# Point mutations in a minibinder directed at THEM4

The target was the acyl-coenzyme A thioesterase THEM4 from Acidobacteriota.

Target sequence: MSNGPSPATAAAGAPPPCRFASIPAMALRPFPSYPGCPVCGDPAVNPASLGVGWAWDADRGAAVGRFTPGPLHAGYAGVVHGGLISSLLDECLAWACAVRMRAYCMTGQLDVRFTAPARIGEVIDVSGWSVSSWGRYVRAAGEARSPRRELLASATATFVALPPARSAELHAALCLRPGDLDVLRG

Starting binder: GEEEAEERAMEEFRRFLAELEERIRELERELRDDPGDEELRKRLRNAREFARALKELGKSRYFRELIAQ

Structure prediction before any mutation:
Amino acid sequence: MSNGPSPATAAAGAPPPCRFASIPAMALRPFPSYPGCPVCGDPAVNPASLGVGWAWDADRGAAVGRFTPGPLHAGYAGVVHGGLISSLLDECLAWACAVRMRAYCMTGQLDVRFTAPARIGEVIDVSGWSVSSWGRYVRAAGEARSPRRELLASATATFVALPPARSAELHAALCLRPGDLDVLRG
Amino acid sequence: GEEEAEERAMEEFRRFLAELEERIRELERELRDDPGDEELRKRLRNAREFARALKELGKSRYFRELIAQ
Repeated sequence: MSNGPSPATAAAGAPPPCRFASIPAMALRPFPSYPGCPVCGDPAVNPASLGVGWAWDADRGAAVGRFTPGPLHAGYAGVVHGGLISSLLDECLAWACAVRMRAYCMTGQLDVRFTAPARIGEVIDVSGWSVSSWGRYVRAAGEARSPRRELLASATATFVALPPARSAELHAALCLRPGDLDVLRG
Repeated sequence: GEEEAEERAMEEFRRFLAELEERIRELERELRDDPGDEELRKRLRNAREFARALKELGKSRYFRELIAQ
């Protein structure tokens, strides 16, 4: 229940050939934030939050977000802690599943493979998409990339869509702003 | 109670898994009739991965409690 999605800070208007730069700013719909979330919560209120904003990129069919790690996010030797990368992927994929299912989804299983070190001070571009669904179960995949487009990590996951009453409870806890994507309405 | 709700949720889960496994068999038959169909091959691969993931999740107490909610 604490793994709610976060608001978008997607880089609208980024230059080509960046995936964000090749789409109009209005193609990105921000997701709302959950104040208690350690990923998308407002750092001014929750200093433990990473402060990531998430957005839906309808042209790609993907949830997207950006995070620039600071010194407090390091594991060893200026390399971002793998657990933080995993939390970014988990929430990103959760939003992609929520769009597909029109329901909030809980992580059942997350597999992350780390392929290159993520460096303090370098933007991490995170994207996630649903692959398939069967009943209330949904598979998702995603990736984290460096500014040079190197694959830092990839993930696959299985999520479980919550029933309508539980989704409504989580929805009521979100900070939904004008223009934010309401996944329960579509 | 709680034990009864988990049993009902697991029965539903097993039915969904059985339906997915039947869908896999259908895709296998379709692909045999058209072996060059890359879209069918992709769908079959995805369905098999899905079924494998669900089978493993079904062993987890966390998952059983989650779907009973």

All structures and effects on binding described here were computed, and none has been checked by experiment.

## Ala53 to Ser

Replacing Ala53 with Ser, in the binder's second helix, strengthened the modelled interaction. Alanine had rested against the target's Arg139, whereas serine formed hydrogen bonds to the target's Gln109 and Thr158. A small hydroxyl-bearing side chain probably suited these polar strand residues better than a methyl group. This mutant became the reference, the design on which subsequent mutations were made.

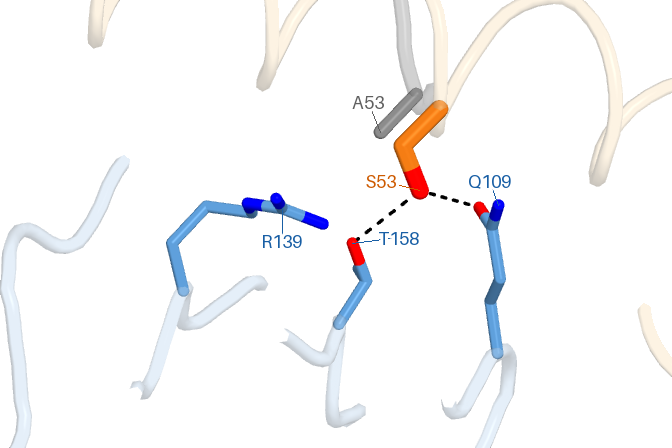
Ala53 to Ser, with the old side chain in gray, the new one in orange and the target's Gln109, Arg139 and Thr158 in blue. Each close-up shows one of several predicted models, with close polar atoms joined by dashes; a bond that most other predictions lack is treated as absent in the text.

## Phe50 to Leu

Predicted affinity rose when Phe50, a turn earlier in the same helix, became Leu. Leucine retained the ring's contacts with the target's Trp134, Tyr137 and Arg139 but gave up Ser133 and Val138. The binder's Asn46 reached the target's Ser132, while its Phe16 and Glu19 lost contacts around Trp134. The smaller side chain may have fitted more easily, although the contacts alone did not explain the gain. Leu50 was carried forward.

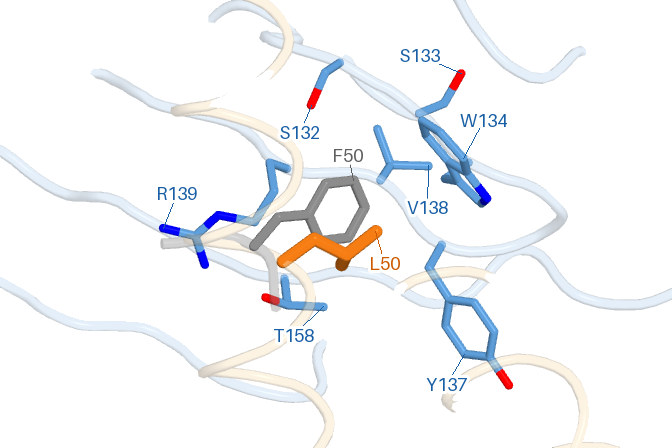
Phe50 to Leu, shown with target residues including Ser133, Trp134, Tyr137 and Arg139.

## Leu20 to Thr

In the first helix, mutating Leu20 to Thr weakened the modelled interaction. Leucine had lain against the target's Trp134, but threonine made no stable contact. The binder's Leu50 also left the target's Tyr137, which the binder's Ile67 now touched. Losing a sizeable nonpolar partner for the tryptophan ring was the likely cost, and Leu20 was retained.

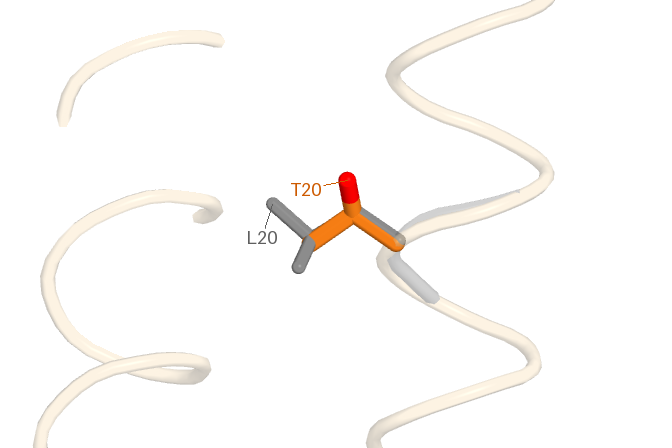
Leu20 to Thr, with the old binder overlaid on the new pose and no target residue near enough to draw.

## Phe16 to Gln

The mutation of Phe16 to Gln, also in the first helix, raised predicted affinity. Phenylalanine had packed against the target's Trp134 and Tyr137. Glutamine stayed against Tyr137 and restored a backbone hydrogen bond to Trp134 that had disappeared when Leu50 was introduced. The binder's Asn46 gained the target's Val131, and its Leu50 exchanged Tyr137 for Ser133. A slimmer, polar side chain may have let the helix settle more favorably. This mutant became the new reference.

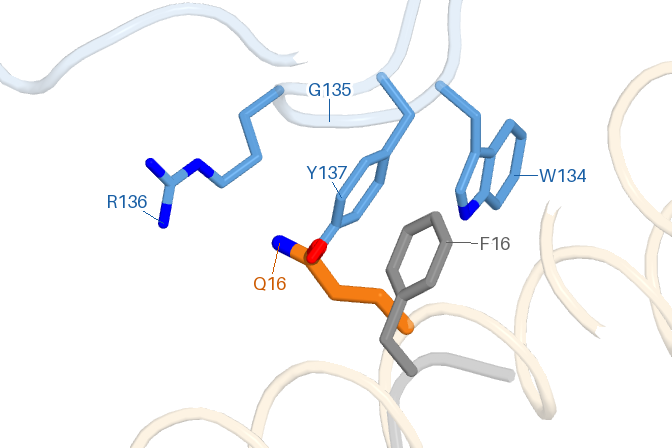
Phe16 to Gln beside the target's Trp134, Gly135, Arg136 and Tyr137.

## Gly58 to Ala

Changing Gly58 to Ala in the second helix left predicted affinity essentially unchanged. Neither residue engaged the target consistently, though the binder's Ile67 picked up the target's Tyr137. Alanine generally favors helices more than glycine does, but no benefit was apparent, and the mutation was not kept.

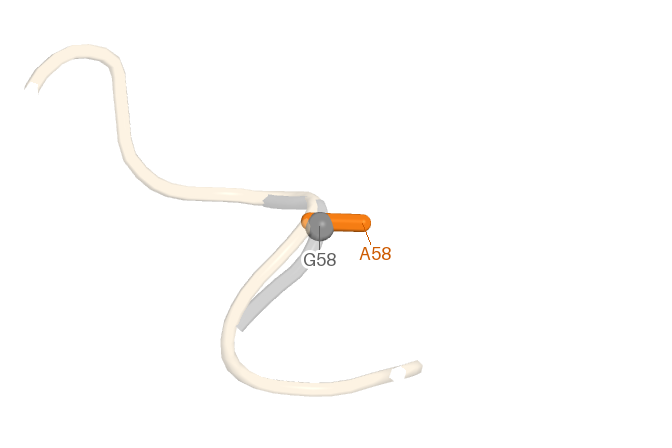
Gly58 to Ala, with no target residue close enough to be shown.

## Arg23 to Leu

With Arg23 mutated to Leu in the first helix, the modelled interaction held steady. Both side chains lay against the target's Trp134, suggesting that the positive charge was dispensable. The binder's Ile67 gained Tyr137 on the target, while its Asn46 and Leu50 lost Val131 and Ser133, respectively. The reference kept Arg23.

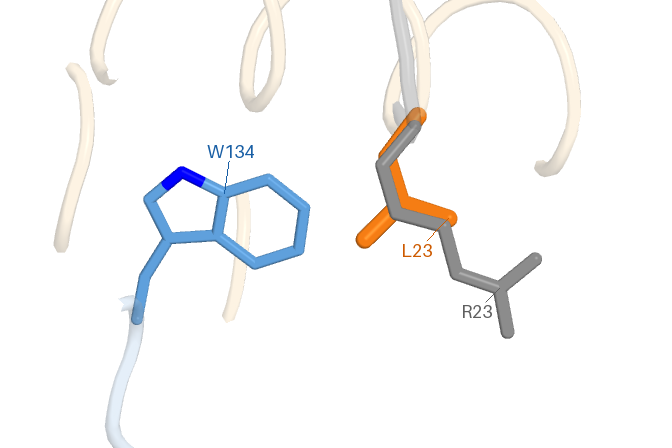
Arg23 to Leu next to the target's Trp134.

## Gln69 to Leu

At the binder's C-terminus, Gln69 to Leu made little difference to predicted affinity. Glutamine had packed against and hydrogen-bonded to the target's Arg166, whereas the leucine mutant held that residue through a backbone hydrogen bond. The amide side chain therefore seemed replaceable, but the mutation was not adopted.

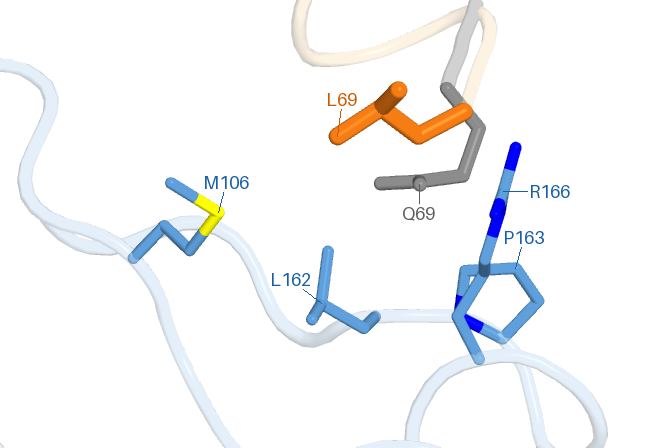
Gln69 to Leu near the target's Met106, Leu162, Pro163 and Arg166.

## Glu19 to Gln

Predicted affinity stayed level when Glu19 of the first helix became Gln. These similarly shaped side chains both rested on the target's Trp134, so the negative charge apparently contributed little. The reference was unchanged.

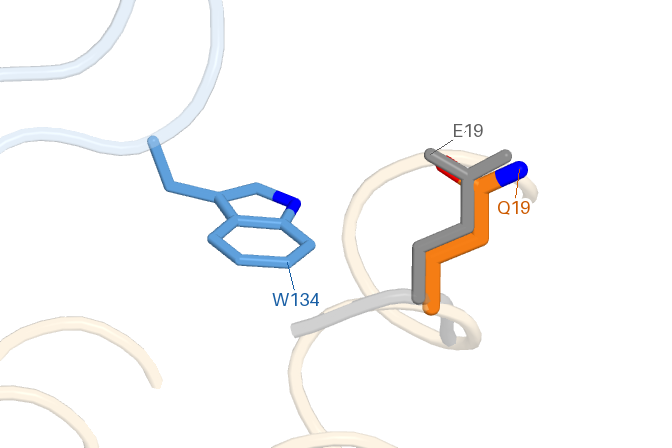
Glu19 to Gln alongside the target's Trp134.

## Arg23 to Ala

Shortening Arg23 to Ala had no appreciable effect on the modelled interaction. Even alanine reached the target's Trp134. Together with the leucine mutant, this suggested that neither length nor charge mattered much here. Arginine again remained in place.

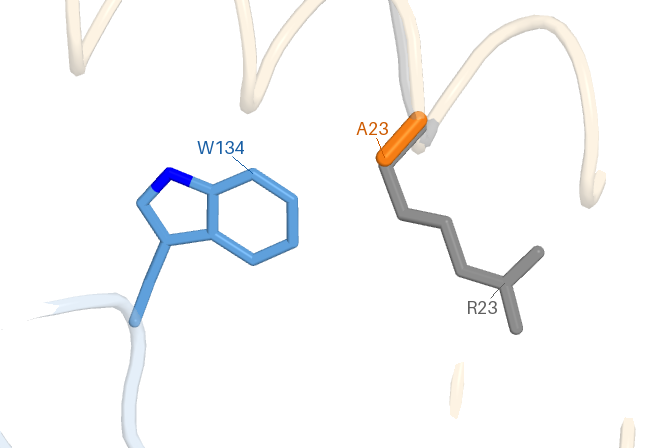
Arg23 to Ala, drawn with the target's Trp134.

## Gln16 to Glu

The Gln16 to Glu mutant matched the reference closely in predicted affinity. Glutamate preserved the backbone hydrogen bond to the target's Trp134 and the packing against Tyr137, and added a hydrogen bond to that tyrosine. The cost of stripping water from a charged group may have offset the new bond. Gln16 was retained.

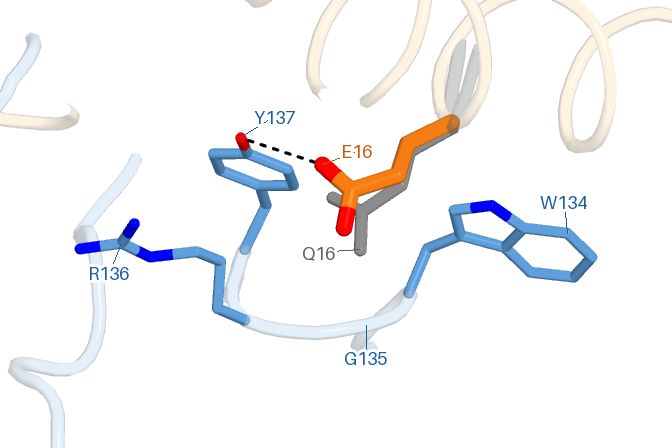
Gln16 to Glu with the target's Trp134, Gly135, Arg136 and Tyr137.

## Leu54 to Phe

Mutating Leu54 to Phe in the second helix made the modelled interaction much weaker. Leucine had packed against the target's Tyr137, and phenylalanine reached Trp134 as well. The binder's Ser53 and Ile67 also gained packing against the target's Thr158 and Arg136, respectively. Added contacts thus did not signal a better fit, perhaps because the rigid ring crowded a space suited to leucine. The mutation was discarded.

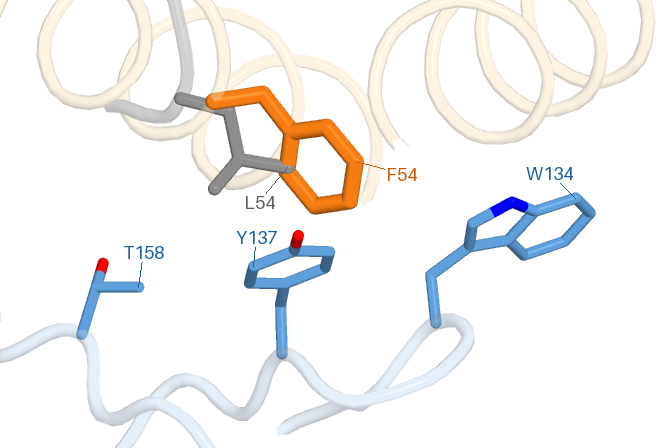
Leu54 to Phe among the target's Trp134, Tyr137 and Thr158.

## Glu19 to Gly

Removing a side chain altogether, by mutating Glu19 to Gly, scarcely altered predicted affinity. Glycine only grazed the target's Trp134, while the binder's Gln16 gained a hydrogen bond to it. Either that bond compensated or, as the glutamine mutant also allowed, position 19 contributed little. Glu19 stayed in the reference.

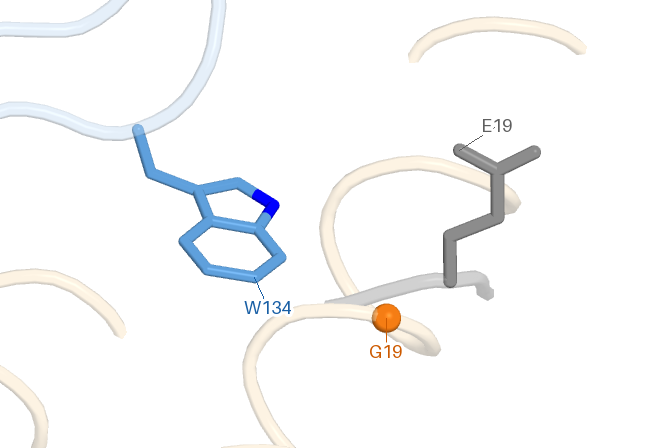
Glu19 to Gly by the target's Trp134.

## Leu20 to His

Predicted affinity fell when Leu20 was replaced with His. Unlike threonine, histidine maintained contact with the target's Trp134, so touching the ring was evidently insufficient. Both substitutes were more polar than leucine and differently shaped, pointing to a preference for a well-fitting aliphatic side chain. Leucine was kept.

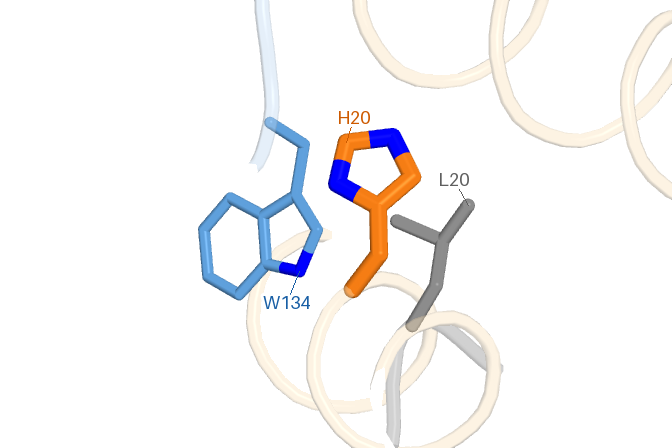
Leu20 to His against the target's Trp134.

## Arg45 to Ala

The modelled interaction was about as strong after Arg45 to Ala, in the second helix, as before. Neither residue made a lasting target contact. The binder's nearby Glu49, possibly freed from the arginine's attraction, packed against the target's Arg139 and formed a salt bridge with it. This brought no clear advantage, and the mutation was not carried forward.

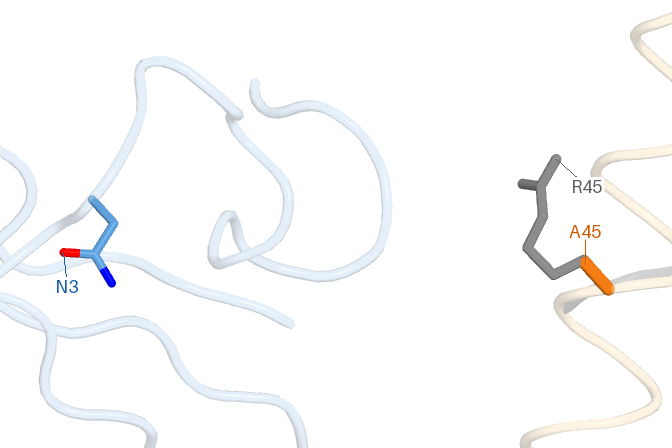
Arg45 to Ala, shown with the target's Asn3.

## Arg45 to Ser

Substituting Ser for Arg45 left predicted affinity much as it was. Serine, like arginine, had no persistent partner on the target, consistent with a position peripheral to the interface. The reference stood.

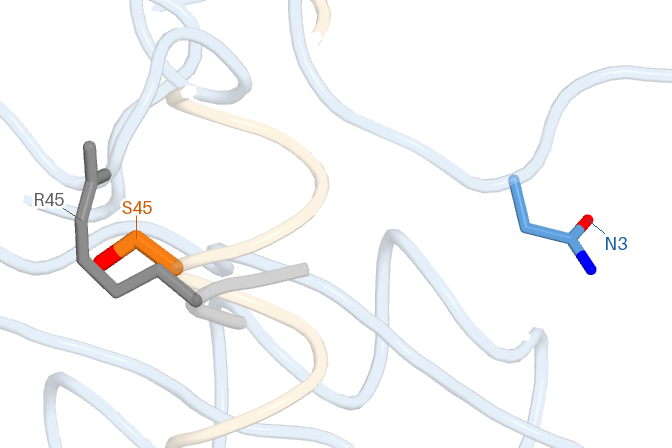
Arg45 to Ser, with the target's Asn3 in view.

## The resulting design

The best design combined Ala53 to Ser, Phe50 to Leu and Phe16 to Gln. Its predicted affinity was far higher than that of the starting binder, and its interface was modelled with confidence.

Final binder: GEEEAEERAMEEFRRQLAELEERIRELERELRDDPGDEELRKRLRNARELARSLKELGKSRYFRELIAQ

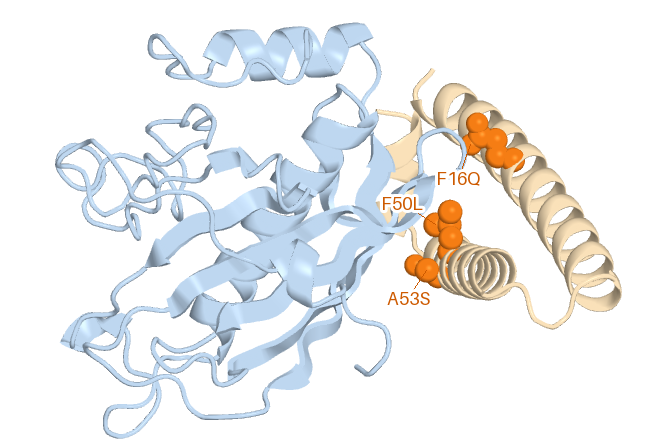
The whole final complex, with the target in pale blue, the binder in pale orange and the mutated side chains as orange spheres.

## What the predictions favored

The interface centered on the target's Trp134 and Tyr137. Against these aromatic residues, the predictions favored leucine at binder positions 20, 50 and 54, and glutamine or glutamate at 16. Position 53 benefited from a small hydroxyl side chain able to hydrogen-bond to the target's Gln109 and Thr158.

The binder's Phe13, Leu57, Phe63, Leu66 and Ile67 supplied further nonpolar packing, spanning the target's Tyr137, Val160, Met106 and the strand around Gly108, while its Tyr62 hydrogen-bonded to the backbone of the target's Thr107. These positions were never varied, so their preferences remained unknown. Binder positions 19, 23, 45, 58 and 69 tolerated the substitutions tried.

The predictions argued against the polar residues threonine and histidine at position 20, and against phenylalanine at 16, 50 and especially 54. An aromatic target surface did not call for aromatic partners at these sites, where leaner side chains of suitable shape and polarity fared better.